Scientist: The target is acetylserotonin O-methyltransferase from Hexacorallia, with this sequence: MRGKVKLFAPIFMSSFDLSRFQRMCDLGGGTGNVAYAACMAYPNMKITVLDLPSVVQNAPHFRPSIHECPNQHNVTFVAGDFFEPTLPAADLYVLTHILHLFTDDKVDTLLANIFANLPSGGGVLIGEVLLYDDKLGPLYSQYMSLVMLLAFDGRERSGLEYKQLLEKHGFKDVQWKYTHTNSLDAVLAIKP

The starting minibinder is: MRKLRQIKDPRKRQYKAYELGSKGWPYFQDKYKEKGDNVTLAEIRDFLIDFFERVDNGEYDFDL

This is the structural model for those sequences.
Amino acid sequence: MRGKVKLFAPIFMSSFDLSRFQRMCDLGGGTGNVAYAACMAYPNMKITVLDLPSVVQNAPHFRPSIHECPNQHNVTFVAGDFFEPTLPAADLYVLTHILHLFTDDKVDTLLANIFANLPSGGGVLIGEVLLYDDKLGPLYSQYMSLVMLLAFDGRERSGLEYKQLLEKHGFKDVQWKYTHTNSLDAVLAIKP
Amino acid sequence: MRKLRQIKDPRKRQYKAYELGSKGWPYFQDKYKEKGDNVTLAEIRDFLIDFFERVDNGEYDFDL
Repeated sequence: MRGKVKLFAPIFMSSFDLSRFQRMCDLGGGTGNVAYAACMAYPNMKITVLDLPSVVQNAPHFRPSIHECPNQHNVTFVAGDFFEPTLPAADLYVLTHILHLFTDDKVDTLLANIFANLPSGGGVLIGEVLLYDDKLGPLYSQYMSLVMLLAFDGRERSGLEYKQLLEKHGFKDVQWKYTHTNSLDAVLAIKP
Repeated sequence: MRKLRQIKDPRKRQYKAYELGSKGWPYFQDKYKEKGDNVTLAEIRDFLIDFFERVDNGEYDFDL
């Protein structure tokens, strides 16, 4: 997963125009693959990666060279728990390979926290393997949904399911794109 | 699937689940190449149960 996210993070970051956002928080962002891709794509964006203490302690070992990411000083790692109501301040929260791990109740808690912490006009960007809306394809997404079911109580979702879920929590303008990466399709939604 | 579920850290289990799922995908594709998109959810489930049991039994080079 870490290797695949590094390869596909630039594609994920180019799925939508994120130039309207000034401060990103990558919830469960691991060693920073998505955050550094965002840093490279959006030089003026400030990025916070929130993860567990043990993950944050290891993050310096994965830092790109200054040639790869000249603006990496804009990336900060913070230890914390994203199920707590207070999140690091941001106008864009990012979740990659997070929501498919959890039961519907925990997903609802996380999305409510994100919504409460966002300013008006802020957004949430989700990276997951998306099912087609009829849930009959792509076959790889069905396969991985069953992997998550067998390993956890989680599942993959269609773009329409994410739309319904995000609208339930007050988000609007829900958009999604298939990136053809088999890893990081993209969903973007806005807090009114 | 037994060994995978014994991983207590949910992020570590997630990484391993994706890794093993991805490693199983070519075997799944080869087994069902003639059916293509006509493969049923039950066939996918049965394949994965068998695949993860074989992983648990050490039948592949993969580290768990």

Colleague: Every structure and binding effect here is a computer prediction, not a measurement.

Scientist: The first round is Ala17Leu, in the binder's second helix. What does the alanine touch, and what happens?

Colleague: The starting design has no reliable docked position, so none of its residues has contacts we can assign. The modelled interface holds about level, and the swap is not kept. Leucine does reach the target's Val147, Met148 and Ala151, but that hydrophobic contact brings no clear gain.

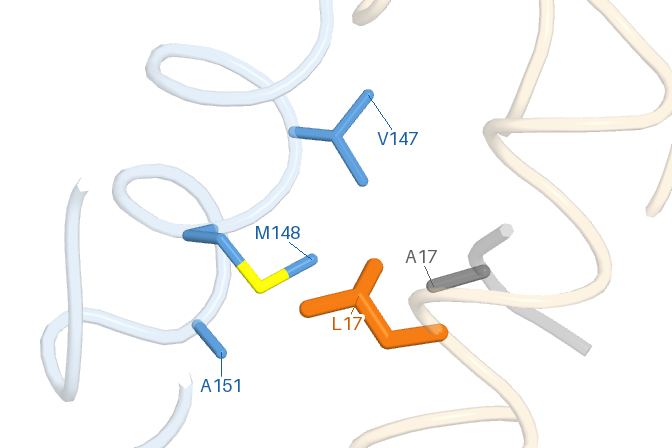
Ala17Leu near the target's Val147, Met148 and Ala151, with the old side chain gray, the new one orange and target residues blue. These views use one predicted model apiece and draw its polar contacts as dashes; a bond that most other predictions lack is treated as absent in the text.

Scientist: What about Leu41Thr, in the third helix?

Colleague: The modelled interface is essentially unchanged, so we leave it. Threonine rests against the target's Leu146, apparently to little effect.

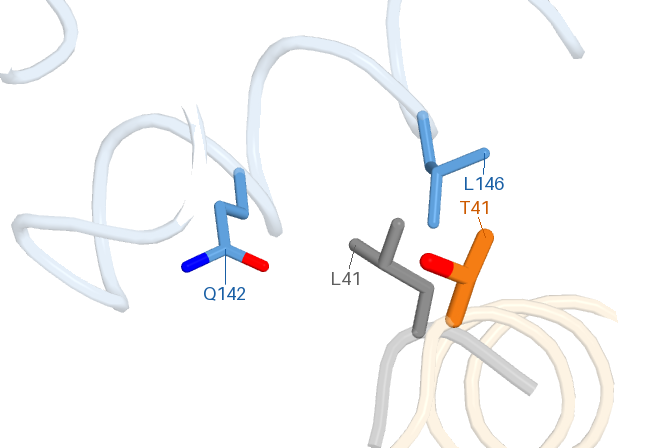
Leu41Thr beside the target's Gln142 and Leu146.

Scientist: And Arg11Ser, in the second helix?

Colleague: Again the modelled interface stays much the same, and the swap is set aside. The short serine finds no consistent partner on the target.

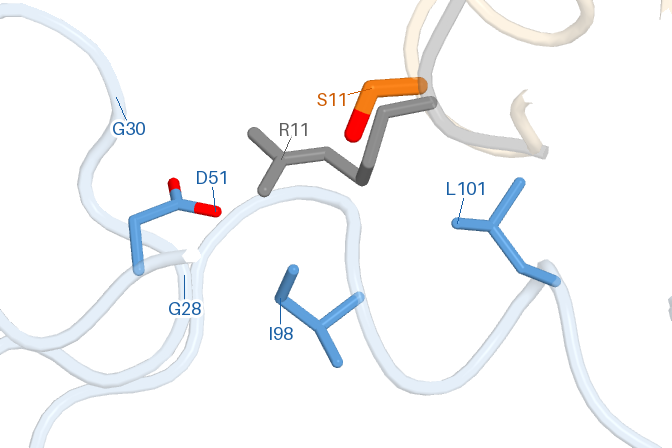
Arg11Ser with the target's Gly28, Asp51 and Leu101.

Scientist: How does Leu41Glu fare?

Colleague: It makes no real difference to the modelled interface and is dropped. The binder's placement remains uncertain, so we learn little about charge here.

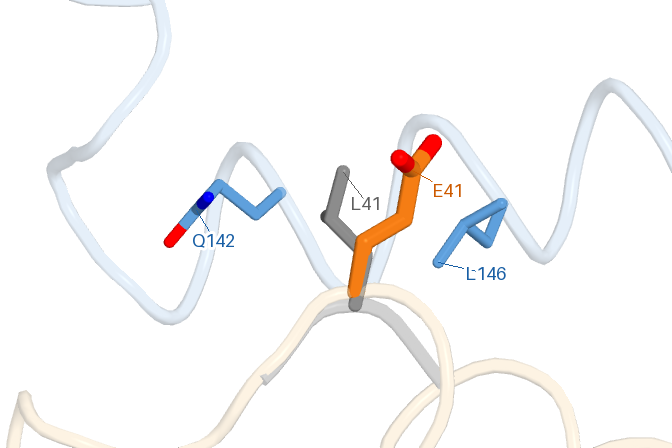
Leu41Glu beside the target's Gln142 and Leu146.

Scientist: Back at position 17, what does Ala17Ile do?

Colleague: The modelled interface neither improves nor deteriorates, and docking stays unresolved. Neither larger hydrophobic residue helps here, so the starting sequence remains the working design.

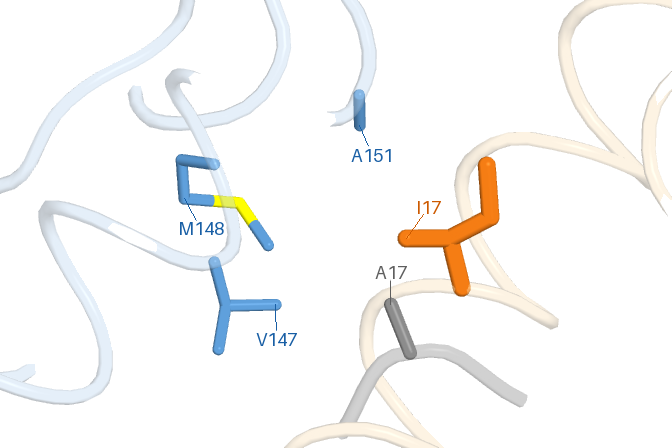
Ala17Ile near the target's Val147, Met148 and Ala151.

Scientist: Next come Arg13Ile and Phe28His together, both in the second helix.

Colleague: The modelled interface deteriorates, and both are discarded. With no trustworthy placement, contacts cannot explain the loss or assign it to either swap.

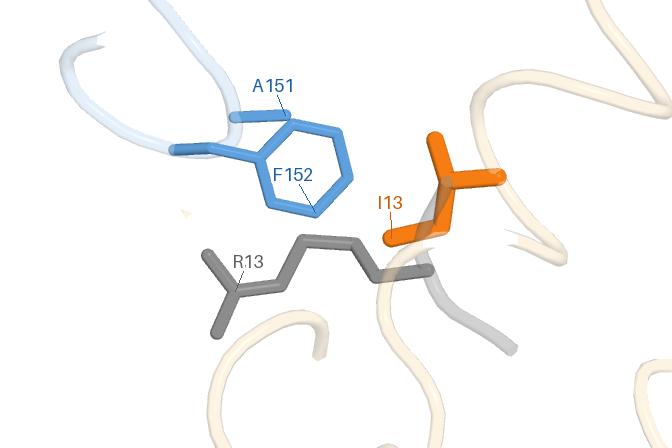
Arg13Ile near the target's Ala151 and Phe152.

Scientist: What about Gln14Arg with Phe28Glu, in that same helix?

Colleague: This pair is rejected too, as the modelled interface deteriorates and the binder remains unsettled. Both pairs remove Phe28, which is suggestive, but neither isolates it.

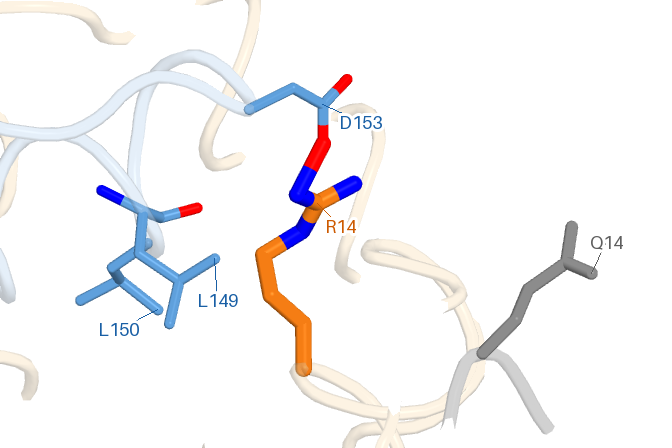
Gln14Arg near the target's Leu149, Leu150 and Asp153, with the old binder laid onto the new pose.

Scientist: And Arg11Lys combined with Leu48Tyr, in the third helix?

Colleague: The modelled interface deteriorates, so the working design stands. There is still no dependable docking to show which swap is responsible.

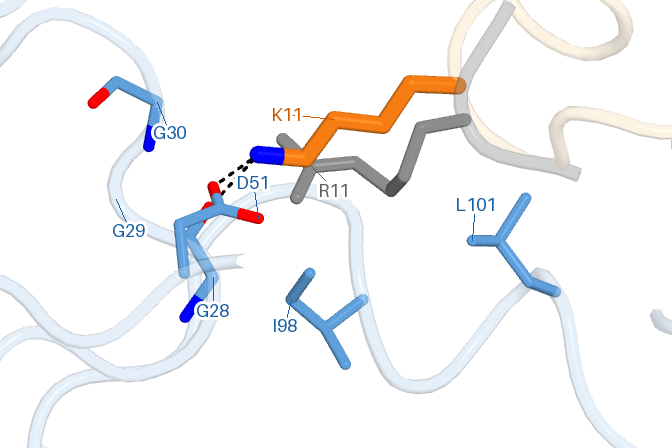
Arg11Lys with the target's Gly28, Asp51 and Leu101.

Scientist: In the first helix, what comes of Arg5Phe?

Colleague: Little changes in the modelled interface, and the swap is not adopted. The ring lies against the target's Ala151, without evident benefit.

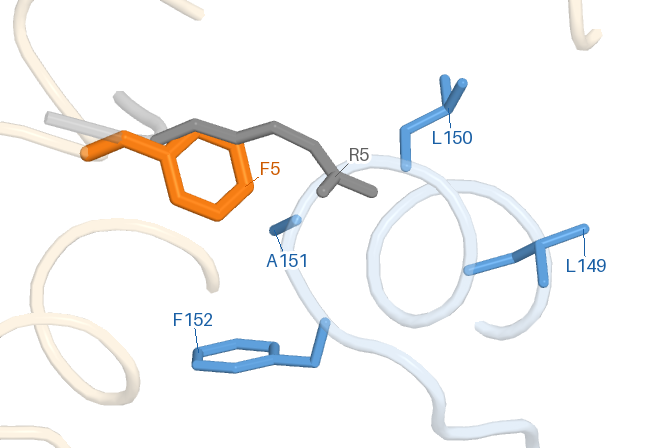
Arg5Phe near the target's Leu150, Ala151 and Phe152.

Scientist: Now Arg5Met comes with Gly21Ala, in the second helix.

Colleague: The modelled interface improves greatly, and this becomes the working design. Met5 only grazes the target's Ala151. Ala21 nestles against the target's Met144 and Val147, while its backbone hydrogen-bonds to Tyr143. Alanine probably steadies the helix better than glycine and offers a methyl group to this hydrophobic surface. That makes it the likelier contributor, though the swaps are not tested separately.

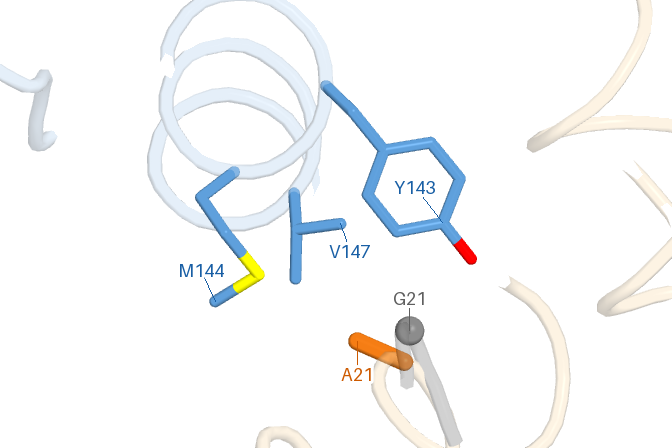
Gly21Ala beside the target's Tyr143, Met144 and Val147.

Scientist: In this working design, Gln14 touches the target's Met1, Leu101 and Phe152 and hydrogen-bonds to the backbone of His97. What does Gln14Leu do?

Colleague: The modelled interface comes out about even, so glutamine stays. Leucine loses the hydrogen bond and Met1 but contacts Leu101, Met148 and Phe152, and the binder's Tyr18 gains contact with His97. Hydrophobic packing may compensate for the lost bond.

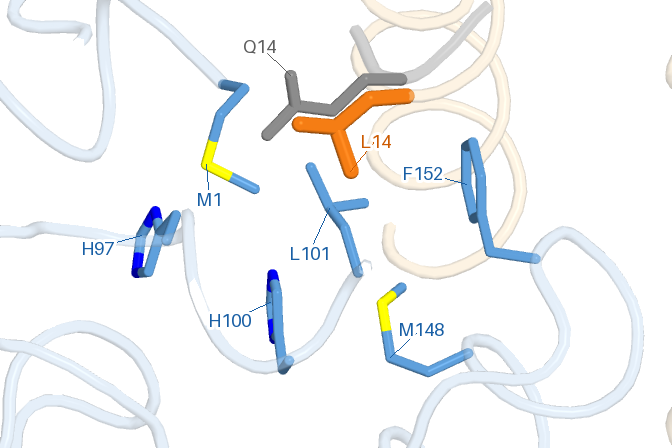
Gln14Leu among the target's His97, Leu101, Met148 and Phe152.

Scientist: Arg11 now forms a salt bridge with Asp51, on a target strand. What about Arg11Lys alone?

Colleague: The modelled interface deteriorates, and arginine is retained. Lysine still makes the salt bridge, so that contact doesn't explain the loss. Arginine's broad guanidinium group may suit the site better, an advantage that could have been hidden when serine was tried in the poorly docked start.

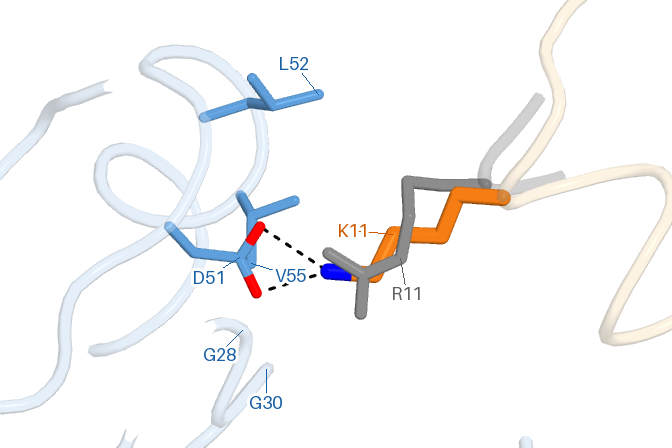
Arg11Lys near the target's Gly28, Asp51, Leu52 and Val55.

Scientist: Returning to Gln14, with its packing and its bond to His97, how does Gln14Val fare?

Colleague: Here the modelled interface deteriorates, so we keep glutamine. Valine touches the same target residues as leucine, and the binder's Tyr18 gains a hydrogen bond to the target's Glu156. Since leucine also gives up the His97 bond, that loss alone is no explanation. Valine is shorter and less comfortable in a helix, so it may compensate less well.

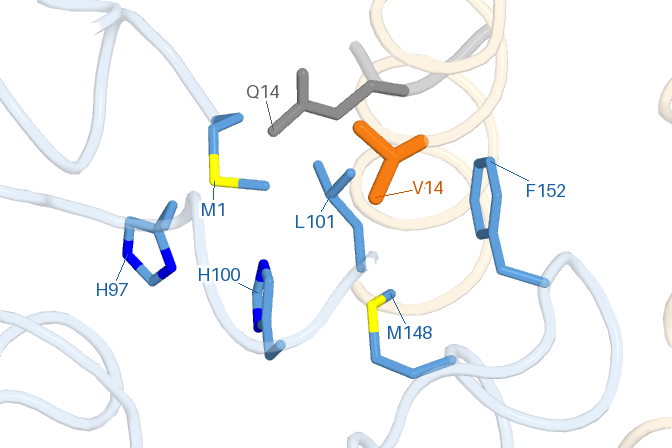
Gln14Val among the target's His97, Leu101, Met148 and Phe152.

Scientist: The binder's Phe28 lies against the target's Leu139 and Tyr143. What happens with Phe28Gln?

Colleague: The modelled interface deteriorates sharply, and the swap is rejected. The binder no longer docks reliably. The ring probably anchors it on that hydrophobic patch in a way a polar side chain cannot, which also fits the earlier pairs containing histidine or glutamate here.

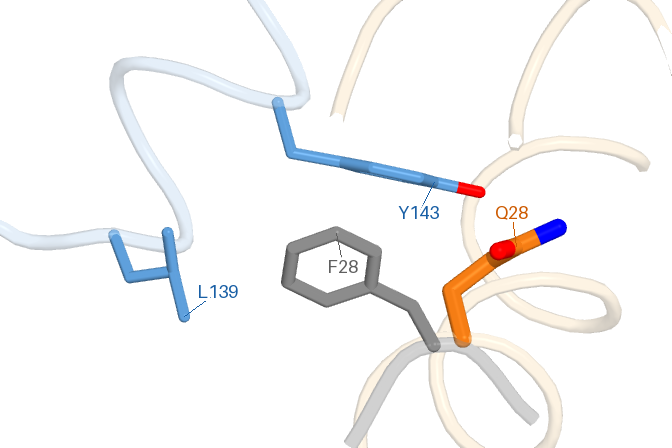
Phe28Gln beside the target's Leu139 and Tyr143.

Scientist: Lys33 sits in a binder loop and has no lasting contact with the target. What does Lys33Pro do?

Colleague: The modelled interface improves by a wide margin, and proline joins the working design. It makes no lasting contact either. Elsewhere, Arg11 gains packing against the target's Leu52 and Val55, and Tyr18 hydrogen-bonds to the target's His97 backbone, while Tyr15 loses touch with the target's Met1. Proline may stiffen the loop and help position the helices, but the contacts don't establish that.

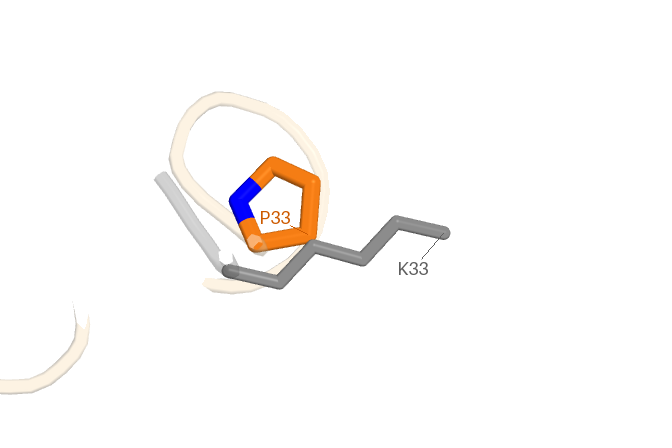
Lys33Pro, with no target residue close enough to be drawn.

Scientist: Ile44, in the third helix, meets the target's Gln142, Tyr143 and Leu146. How about Ile44Asn?

Colleague: There is no appreciable shift in the modelled interface, and isoleucine stays. Asparagine keeps Tyr143 and Leu146 but loses Gln142, while the binder's Phe52 picks up the target's Leu150. The position seems to tolerate a polar residue, perhaps because packing nearby compensates.

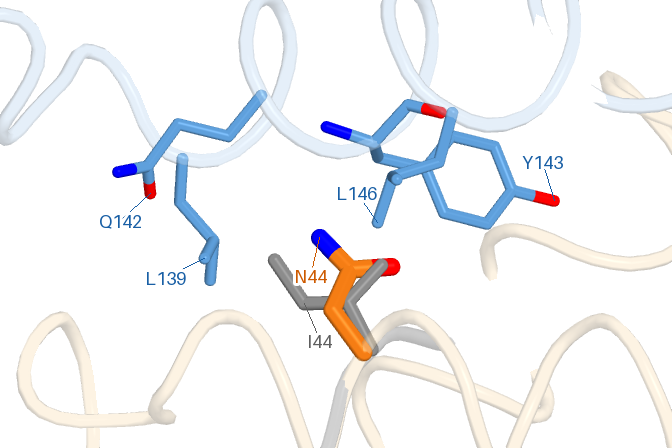
Ile44Asn near the target's Gln142, Tyr143 and Leu146.

Scientist: The binder's Arg13 leans on the target's Phe152. What follows from Arg13Lys?

Colleague: The modelled interface improves, and lysine is carried forward. It keeps Phe152 and adds a hydrogen bond to the backbone of Ala151. In the binder's third helix, Arg45 gains contact with the target's Leu146, and Ile49 with Leu150. Lysine's compact charged tip may reach that backbone more easily and let the binder sit closer.

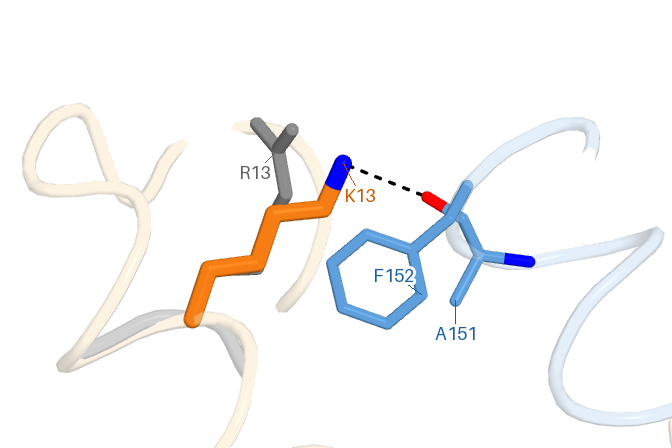
Arg13Lys beside the target's Ala151 and Phe152.

Scientist: The binder's Ala17 also touches Phe152. What about Ala17Gly?

Colleague: The modelled interface deteriorates severely, so alanine remains. Glycine only brushes the target's Val147 and Phe152. Arg11 loses its bonds to the target's Gly28 and Asp51, meeting Asp81 and Phe82 instead. The binder's Tyr15 loses the target's Arg2, and Pro10 meets the target's Phe102. Removing the methyl probably weakens both packing and helix, letting the binder shift.

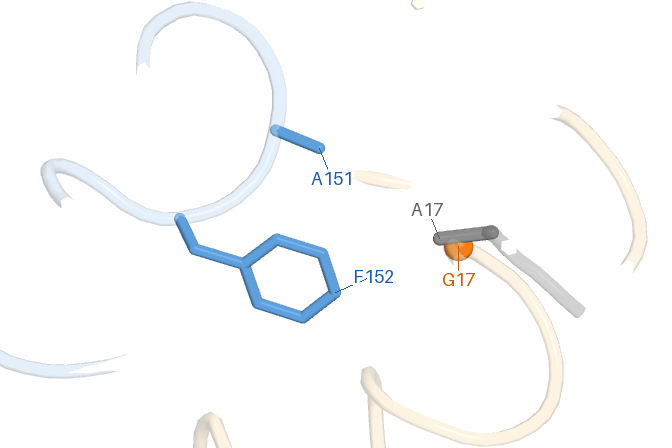
Ala17Gly beside the target's Ala151 and Phe152.

Scientist: Which design is best overall?

Colleague: The one carrying Arg5Met, Arg13Lys, Gly21Ala and Lys33Pro. Its modelled interface is confidently placed and greatly improved over the start. Its sequence is: MRKLMQIKDPRKKQYKAYELASKGWPYFQDKYPEKGDNVTLAEIRDFLIDFFERVDNGEYDFDL

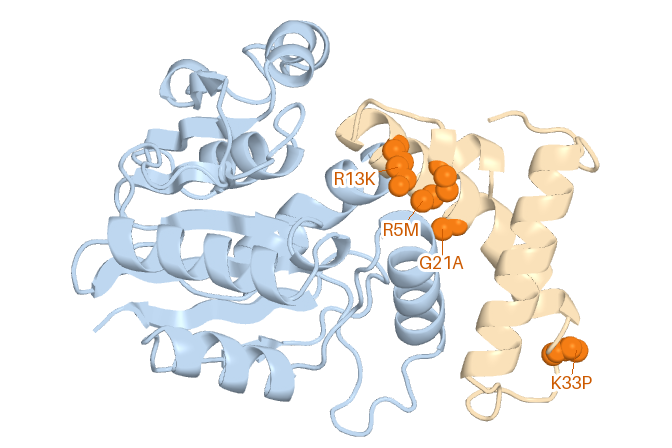
The whole final complex, with the target pale blue, the binder pale orange and side chains that differ from the start as orange spheres.

Scientist: So what does this target want from a binder?

Colleague: The predictions favor covering the target's largely hydrophobic helical surface from Leu139 to Phe152. On the binder's second helix, that means a ring like Phe28 against Leu139 and Tyr143, with alanines at 17 and 21. Tyr18 and Trp25 add broad aromatic contacts, and Leu48 packs from the third helix, though none of these is tested alone.

Polar contacts in the favored design are specific: arginine at 11 for the target's Asp51 and Gly28 backbone, lysine at 13 for its Ala151 backbone, and glutamine at 14 for its His97 backbone, although leucine does about as well there. Proline at 33 is favored without contacting the target.

The predictions argue against polar replacements for Phe28, glycine at 17, valine at 14 and lysine at 11, which keeps the charge and salt bridge yet still falls short of arginine.